# Substitutions in a helical minibinder against an NlpE C-terminal OB domain protein

The target was an NlpE C-terminal OB domain-containing protein from Vibrionaceae.

Target sequence: MLTTRSRIKTVSLLFTFLLSACSSEPYVGETETMEGVYTWGHEVHSFQPCNTDKYYWVEGQDSVLKPLIEEASKLQAEQEEPYQPIYVKIKAEIEPQVTTGFAADYDGAIKILAVQESHSSVPKQCKAPL

Starting binder sequence: SNYSKYIILAAYLRALKRLLREVDTNPKEAKEAANEFKKYMKQLKDFMKKHPGLDDVKEELKKIKKEAESKDSDSKYLKEAIKLIDDVL

Structure prediction before any mutation:
């Protein structure tokens, strides 16, 4: 049984390959740094990761979400148009897909743990696919 | 940009679909949901006037209308919402 946190042994056995297997897809409960488009308004609280067709229902502590909601509200007032997109770079946790409530209409749910960046200008590299 | 306009459009359509579901499934809140539907439908109509090149809007509204028509309901609020969609089509 290997109990050390940094076992860098030269063991290149089958177990090393199994432990090294990486998945590019996020799993439920996994914390991820993500970038995409945040949208907030009446009946809408969503995050669409860049270059995906996936929409996630957004959850989070009020203290984390408040600056985003305030930015969305300011943009709505300035542009006289609801649902203004906000580009965000976030740290988030993927949550189980829910079949009831608001989240049931989404491809899943995320919990935003931290907002690293936010801008009203969405980069051209961050577009919905096709 | 056009991308930003499609994001706003998607949000409108999502809100309208949810409000229509509330009209259909929540009798206690149906009147309020119908009033909100009317408000947001008018805002979408105004948005479409500002941005006439968004052809996908009408196809999505037709899908929403068809789903609403499939409900076995005598709700006047649902019938009024369907008429509001027709005004935009």

The 89-residue starting design lay against the target mainly through its first helix. At one end, binder Y3, I7 and I8 covered a largely nonpolar patch that included target V37, P85 and V122. In the middle, binder A11 and Y12 met target Y83. Farther along, binder R18 and R21 formed salt bridges in an acidic region made by target E43 and D105. From helix 2, binder Y40 touched target H42 and Y83, while binder F47 and K50 met target E81.

All structures and effects on binding described here were computed, and none was measured experimentally. Each round was made on, and compared with, the best design so far, called the template. Substitutions always refer to the binder.

## Round 1: Y3F+I7T+R18L

With Y3F+I7T+R18L, all in helix 1, predicted binding was weaker. Binder F3 kept its nonpolar packing and added target V37, but lost the hydrogen bond to the backbone of target A128. The smaller, more polar T7 no longer reached target V37. Leucine at position 18 gave up salt bridges to target E43 and D105, although binder R14 and K17 now paired with the latter. Removing a positive charge from an acidic region was a plausible cost, but was not tested alone.

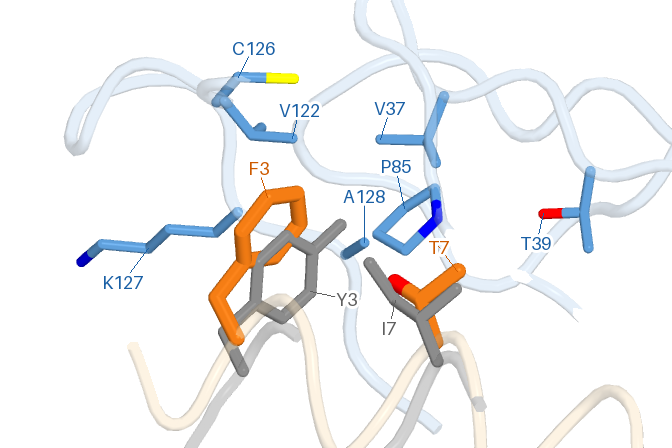
Y3F and I7T near target V37, P85, V122 and A128, with old side chains in gray, new ones in orange and target residues in blue. The close-ups each come from a single predicted structure, whose polar contacts are dashed; the text goes by what most predictions agree on, which may be fewer bonds.

## Round 2: I7V

The I7V variant was predicted to bind more tightly and became the template. Valine, one carbon smaller than isoleucine, stayed against target P85 but no longer touched V37. Binder S4 gained contact with target P85, while binder I8 lost it and binder Y3 let go of target A128. A compact side chain may have let the helix settle better, though the contacts did not clearly explain the gain.

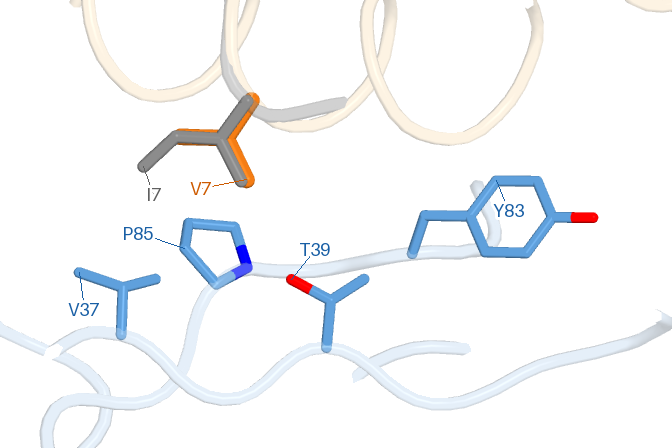
I7V beside target V37, T39, Y83 and P85.

## Round 3: Y12N+L19K+Y40Q

Predicted binding was much weaker with Y12N+L19K+Y40Q, and no reliable pose emerged. In the template, binder Y12 had hydrogen-bonded to target E81 and packed against P82 and Y83. Binder L19 had touched target E43, and binder Y40 had met target H42 and Y83. Replacing three largely hydrophobic side chains with polar ones probably removed too much packing.

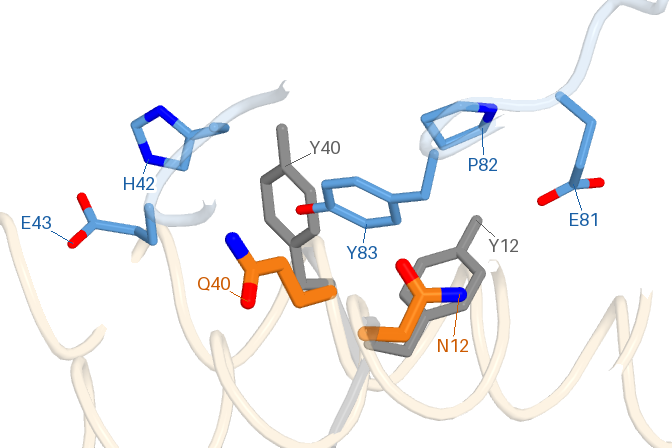
Y12N and Y40Q, laid onto the template's pose, near target H42, E81, P82 and Y83.

## Round 4: R14F+K17R+E22K

R14F+K17R+E22K strengthened predicted binding, and all three were carried forward. Binder F14 gave up arginine's hydrogen bond to the backbone of target D105, but packed against that residue and kept the contacts with target Y55 and Y106, natural partners for an aromatic ring. Positions 17 and 22 had made no lasting contact before. Now R17 touched target D105, and the charge reversal at 22 produced a salt bridge to target E43. Binder Y3 also gained a hydrogen bond to target Q48 and returned to A128. The gain could not be assigned to any one substitution.

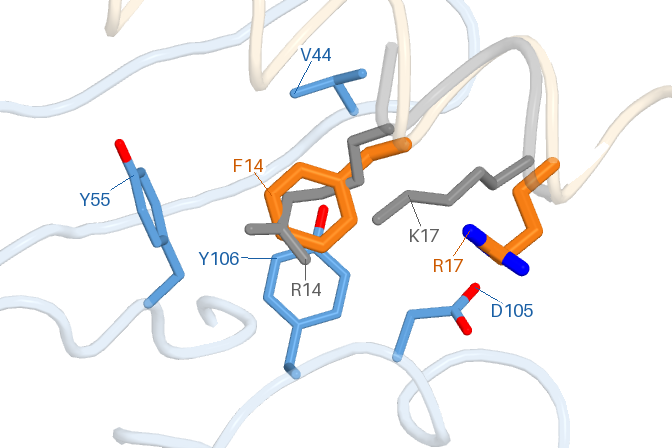
R14F and K17R near target V44, Y55, D105 and Y106.

## Round 5: A11I+Y12L+Y40D

The A11I+Y12L+Y40D variant was predicted to bind far more weakly and could not be placed with confidence. Binder A11 had sat against target V44 and Y83, where isoleucine may have been too bulky. Y12L removed the ring and hydroxyl that met target E81, P82 and Y83, and Y40D put an acid where a ring had covered target H42. Any of these could have contributed.

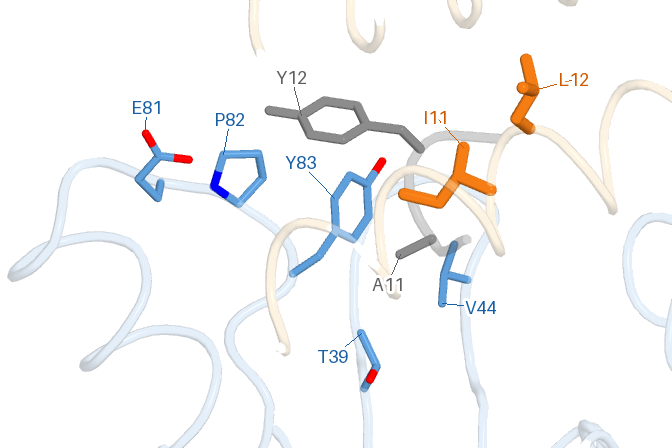
A11I and Y12L near target V44, E81, P82 and Y83.

## Round 6: Y12M+F14R+R21K

Y12M+F14R+R21K greatly weakened predicted binding, leaving the pose uncertain. Arginine at binder position 14 had been compatible with docking in the starting design, and lysine at 21 preserved the charge that paired with target D105. Suspicion therefore fell mostly on the loss of the binder Y12 ring from target P82 and Y83, although this remained an inference.

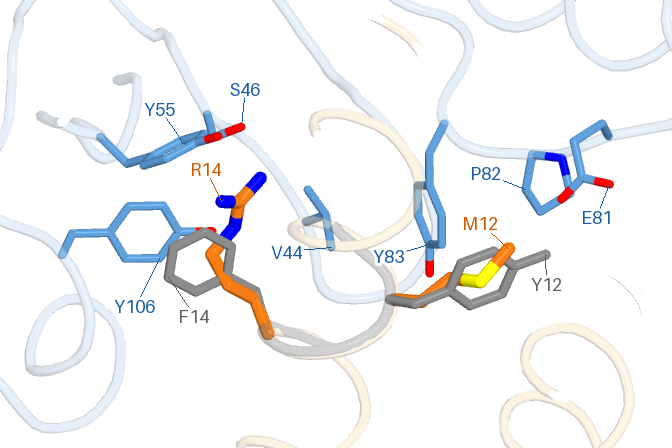
F14R and Y12M, laid onto the template's pose, near target Y55, P82, Y83 and Y106.

## Round 7: S4K

S4K left predicted binding essentially unchanged and was not kept in this round. Near the start of helix 1, serine had only grazed target P85 and V122. The longer lysine packed against both and hydrogen-bonded to the backbone of target S120, but these added contacts brought no evident benefit.

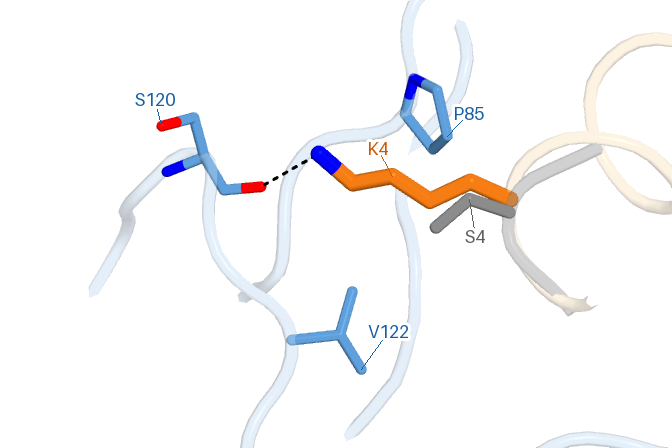
S4K beside target P85, S120 and V122.

## Round 8: Y77E

Predicted binding was about the same with Y77E, so the template stood. In helix 4, neither the tyrosine nor the glutamate made a persistent contact with the target.

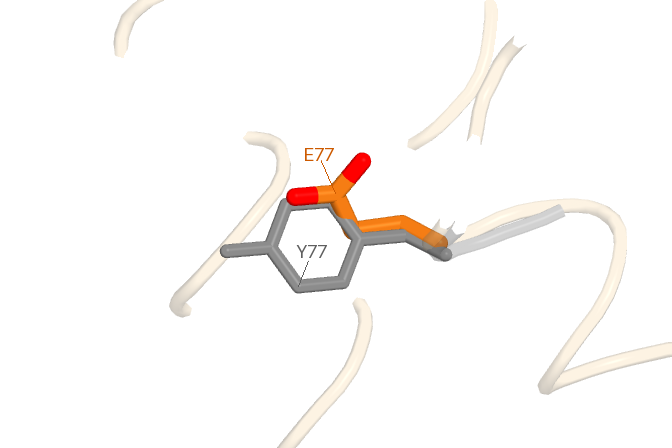
Y77E, with no target residue close enough to be drawn.

## Round 9: A15R+L19V+F47L

With A15R+L19V+F47L, predicted binding was far weaker and no dependable pose was found. Binder A15 had lightly touched target H42, E43, V44 and Y83, a setting that may have left no room for arginine despite the nearby acid. The other two substitutions shrank side chains that had packed on target E43 and E81, respectively.

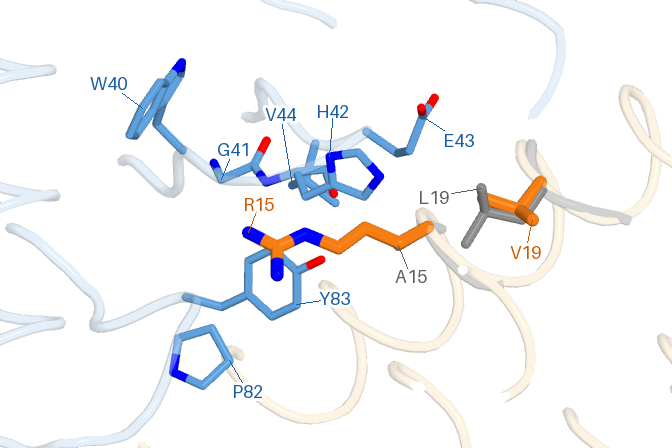
A15R and L19V, laid onto the template's pose, near target H42, E43, V44 and Y83.

## Round 10: S4K+D24I+Y40V

The S4K+D24I+Y40V variant was predicted to bind more tightly and replaced the template. Binder K4 made the same contacts with target P85, V122 and S120 as in round 7. Position 24 had no stable contact before or after, and V40 only brushed target H42 and Y83, where tyrosine had packed. Because S4K alone had been neutral, the gain presumably required one or both of the other substitutions, but the contacts did not show why. Tyrosine was evidently dispensable at position 40.

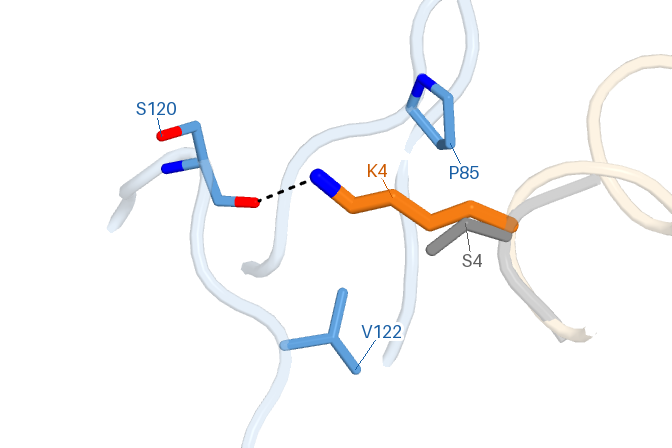
S4K near target P85, S120 and V122.

## Round 11: Y3I+V7M+F14W

Y3I+V7M+F14W weakened predicted binding. Binder I3 retained target K127 and A128 but lost V37, V122 and Q48, including the hydrogen bond. The longer M7 reached target V37, V122 and P129 in addition to P85. W14 stayed against target Y55 and Y106 but left D105, and binder A10 lost contact with target Y55. The wider reach of methionine apparently did not offset these losses.

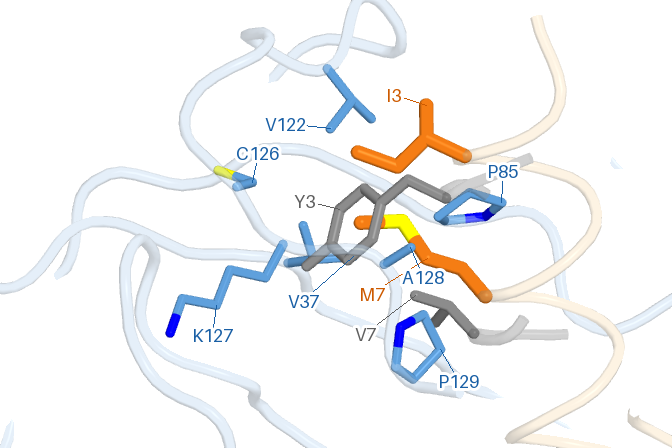
V7M and Y3I near target V37, P85, V122, K127 and A128.

## Round 12: F47D

Predicted binding was much weaker after F47D alone. In helix 2, the phenylalanine had made only marginal contact with target E81. Aspartate placed a negative charge beside that glutamate, and the salt bridge from binder K50 to it disappeared. Repulsion was a likely cause, and losing a large hydrophobic residue may also have disturbed the binder's own packing.

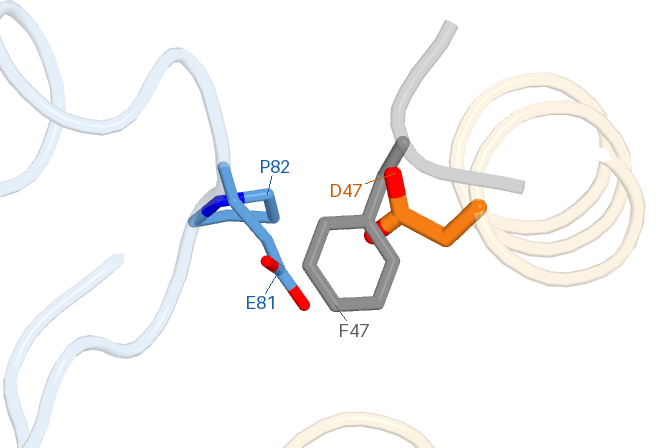
F47D beside target E81 and P82.

## Round 13: D56E+Y77E+E80K

D56E+Y77E+E80K made no appreciable difference to predicted binding and was not retained. These positions in binder helices 3 and 4 did not engage the target before or after, consistent with their tolerance of altered charge.

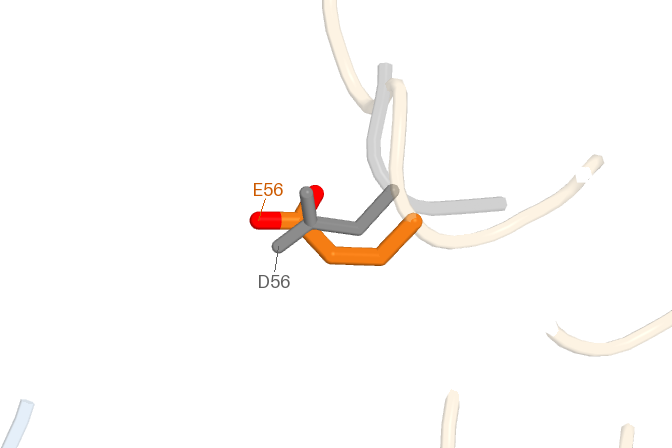
D56E, with no target residue near enough to be shown.

## Round 14: M48L+S75D+A81I

The M48L+S75D+A81I variant was predicted to bind about as tightly as the template, which was kept. The three sites, in helix 2, a loop and helix 4, made no steady contact with the target. Binder Y3 lost its packing on target Q48 without evident cost.

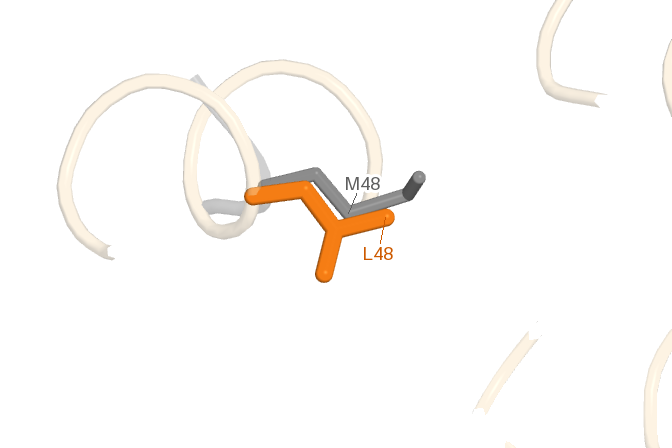
M48L, with no target residue in drawing range.

## Round 15: A11I+R17T+R18F

A11I+R17T+R18F sharply weakened predicted binding, and the binder had no well-defined pose. Binder R17 had touched target D105, while R18 had packed against target E43, W57 and F102 and formed a salt bridge with E43. The variant thus removed two positive charges from the acidic region and again enlarged A11 against target V44 and Y83. The effects of charge and crowding could not be separated.

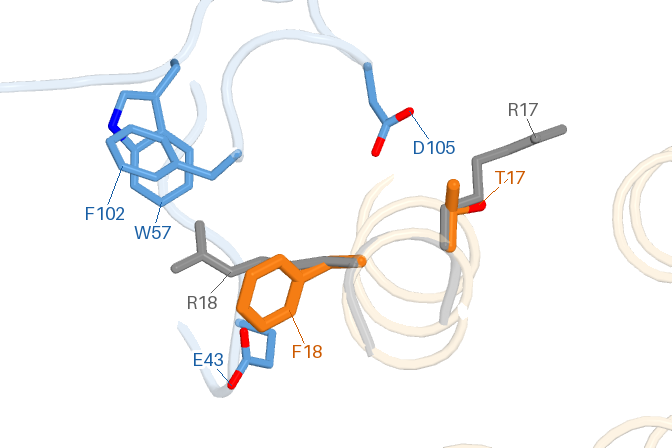
R18F and R17T, laid onto the template's pose, near target E43, W57, F102 and D105.

## Round 16: I8L

With I8L, predicted binding was weaker. Isoleucine had spanned target Y83 and P85, whereas leucine touched only Y83. Binder K4 also lost its hydrogen bond to target S120, and binder Y3 its packing on target Q48. As the two side chains are isomers, the result suggested that the position of the branch mattered here.

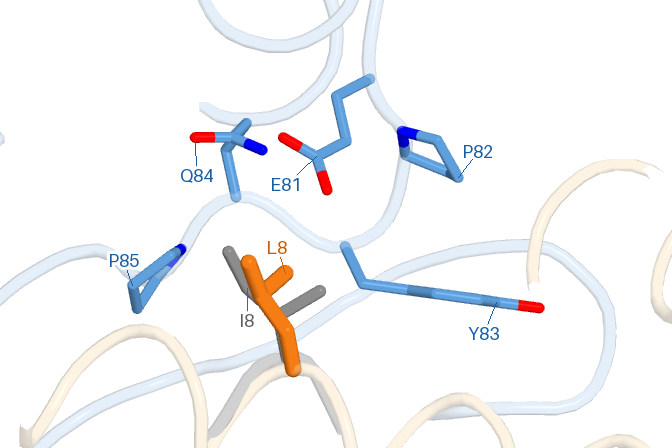
I8L beside the target loop from E81 to P85.

## Round 17: K4Y

The K4Y variant was predicted to bind more weakly. Tyrosine kept the packing on target P85 and V122 but exchanged the hydrogen bond to the target S120 backbone for one to Q84. Binder Y3 no longer packed on target Q48. Since serine and lysine had performed alike, a poor fit of the rigid ring seemed likelier than a need for the lost bond.

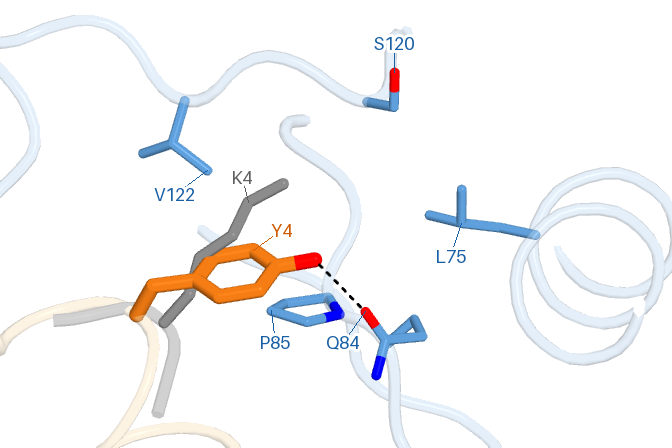
K4Y near target Q84, P85, S120 and V122.

## Round 18: Y6F+I8N+L19E

Predicted binding fell steeply with Y6F+I8N+L19E, and no trustworthy pose was obtained. Binder Y6 had made only slight contact with target Y55, so losing its hydroxyl seemed the mildest change. I8N put a polar amide where isoleucine had packed on target Y83 and P85, and L19E put an acid where leucine had met target E43. Both were plausible causes.

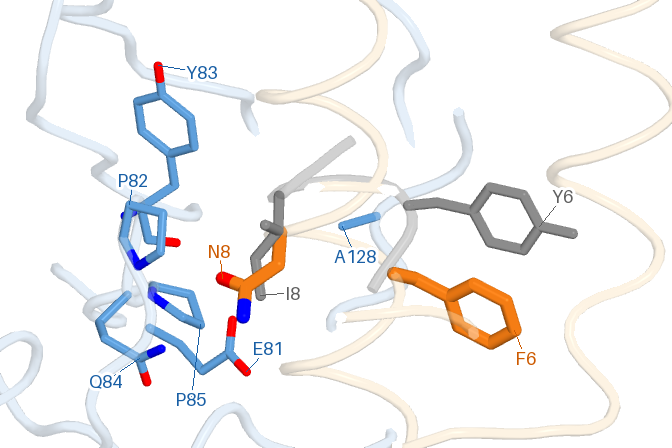
I8N and Y6F, with target residues including Y83, P85 and A128.

## Round 19: A11M+A15K+L19S

A11M+A15K+L19S made predicted binding much weaker, and the pose shifted. Binder M11 only grazed target V44 and lost Y83, while K15 and S19 held no lasting contacts. The hydrogen bonds from binder Y3 to target Q48 and from binder K4 to target S120 also disappeared. Larger side chains at the two alanine positions may have pushed the helix out of place, though the loss of leucine against target E43 could also have contributed.

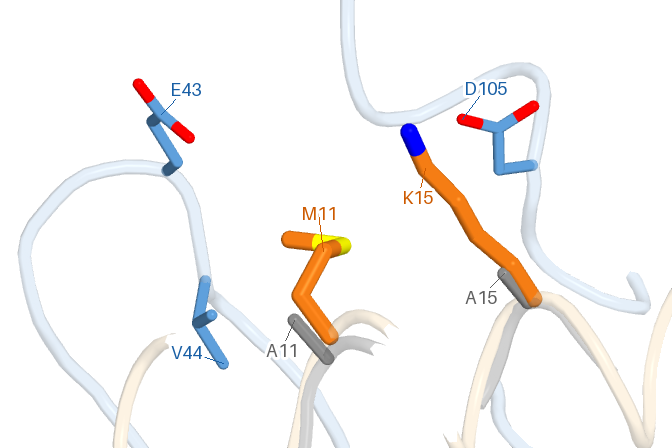
A11M and A15K near target E43, V44 and D105, with the template laid onto the new pose.

## The final design

The best design came from round 10 and carried S4K+I7V+R14F+K17R+E22K+D24I+Y40V. It was predicted to bind much more tightly than the starting design, with a confidently modelled interface.

Final binder sequence: SNYKKYVILAAYLFALRRLLRKVITNPKEAKEAANEFKKVMKQLKDFMKKHPGLDDVKEELKKIKKEAESKDSDSKYLKEAIKLIDDVL

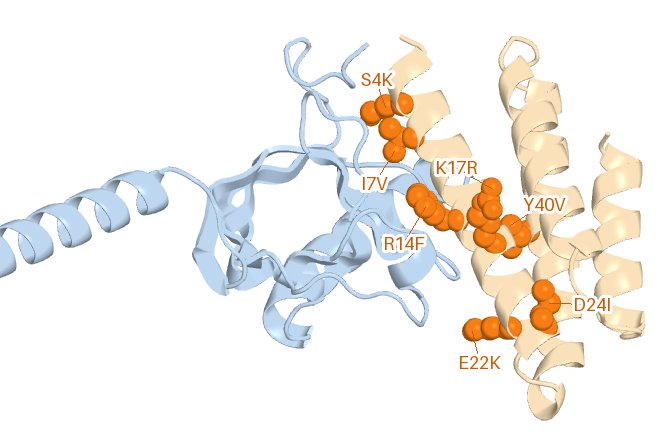
The final complex, with the target in pale blue, the binder in pale orange and side chains that differ from the start as orange spheres.

## What the predictions favor

The predictions favored an interface carried by helix 1, with closely fitted nonpolar side chains at one end. Single substitutions supported valine over isoleucine at binder position 7, against target P85, and isoleucine over leucine at 8, against target Y83 and P85. Position 4 accepted serine or lysine better than tyrosine. Binder Y3 supplied broad packing and a hydrogen bond to target Q48.

In the middle, the favored design kept alanines at binder positions 11 and 15, tyrosine at 12 against target P82 and Y83, and phenylalanine at 14 against target Y55 and Y106. At the far end, binder R17, R18, R21 and K22 offered positive charge to target E43 and D105, alongside a leucine at 19. These preferences were less certain, because the positions changed only in combinations.

From helix 2, binder K50 paired with target E81, and the predictions argued clearly against an acid at nearby position 47. They also suggested avoiding bulk at 11 and 15, replacement of Y12 and loss of charge at 18, whereas the substitutions tried in helices 3 and 4 made little difference.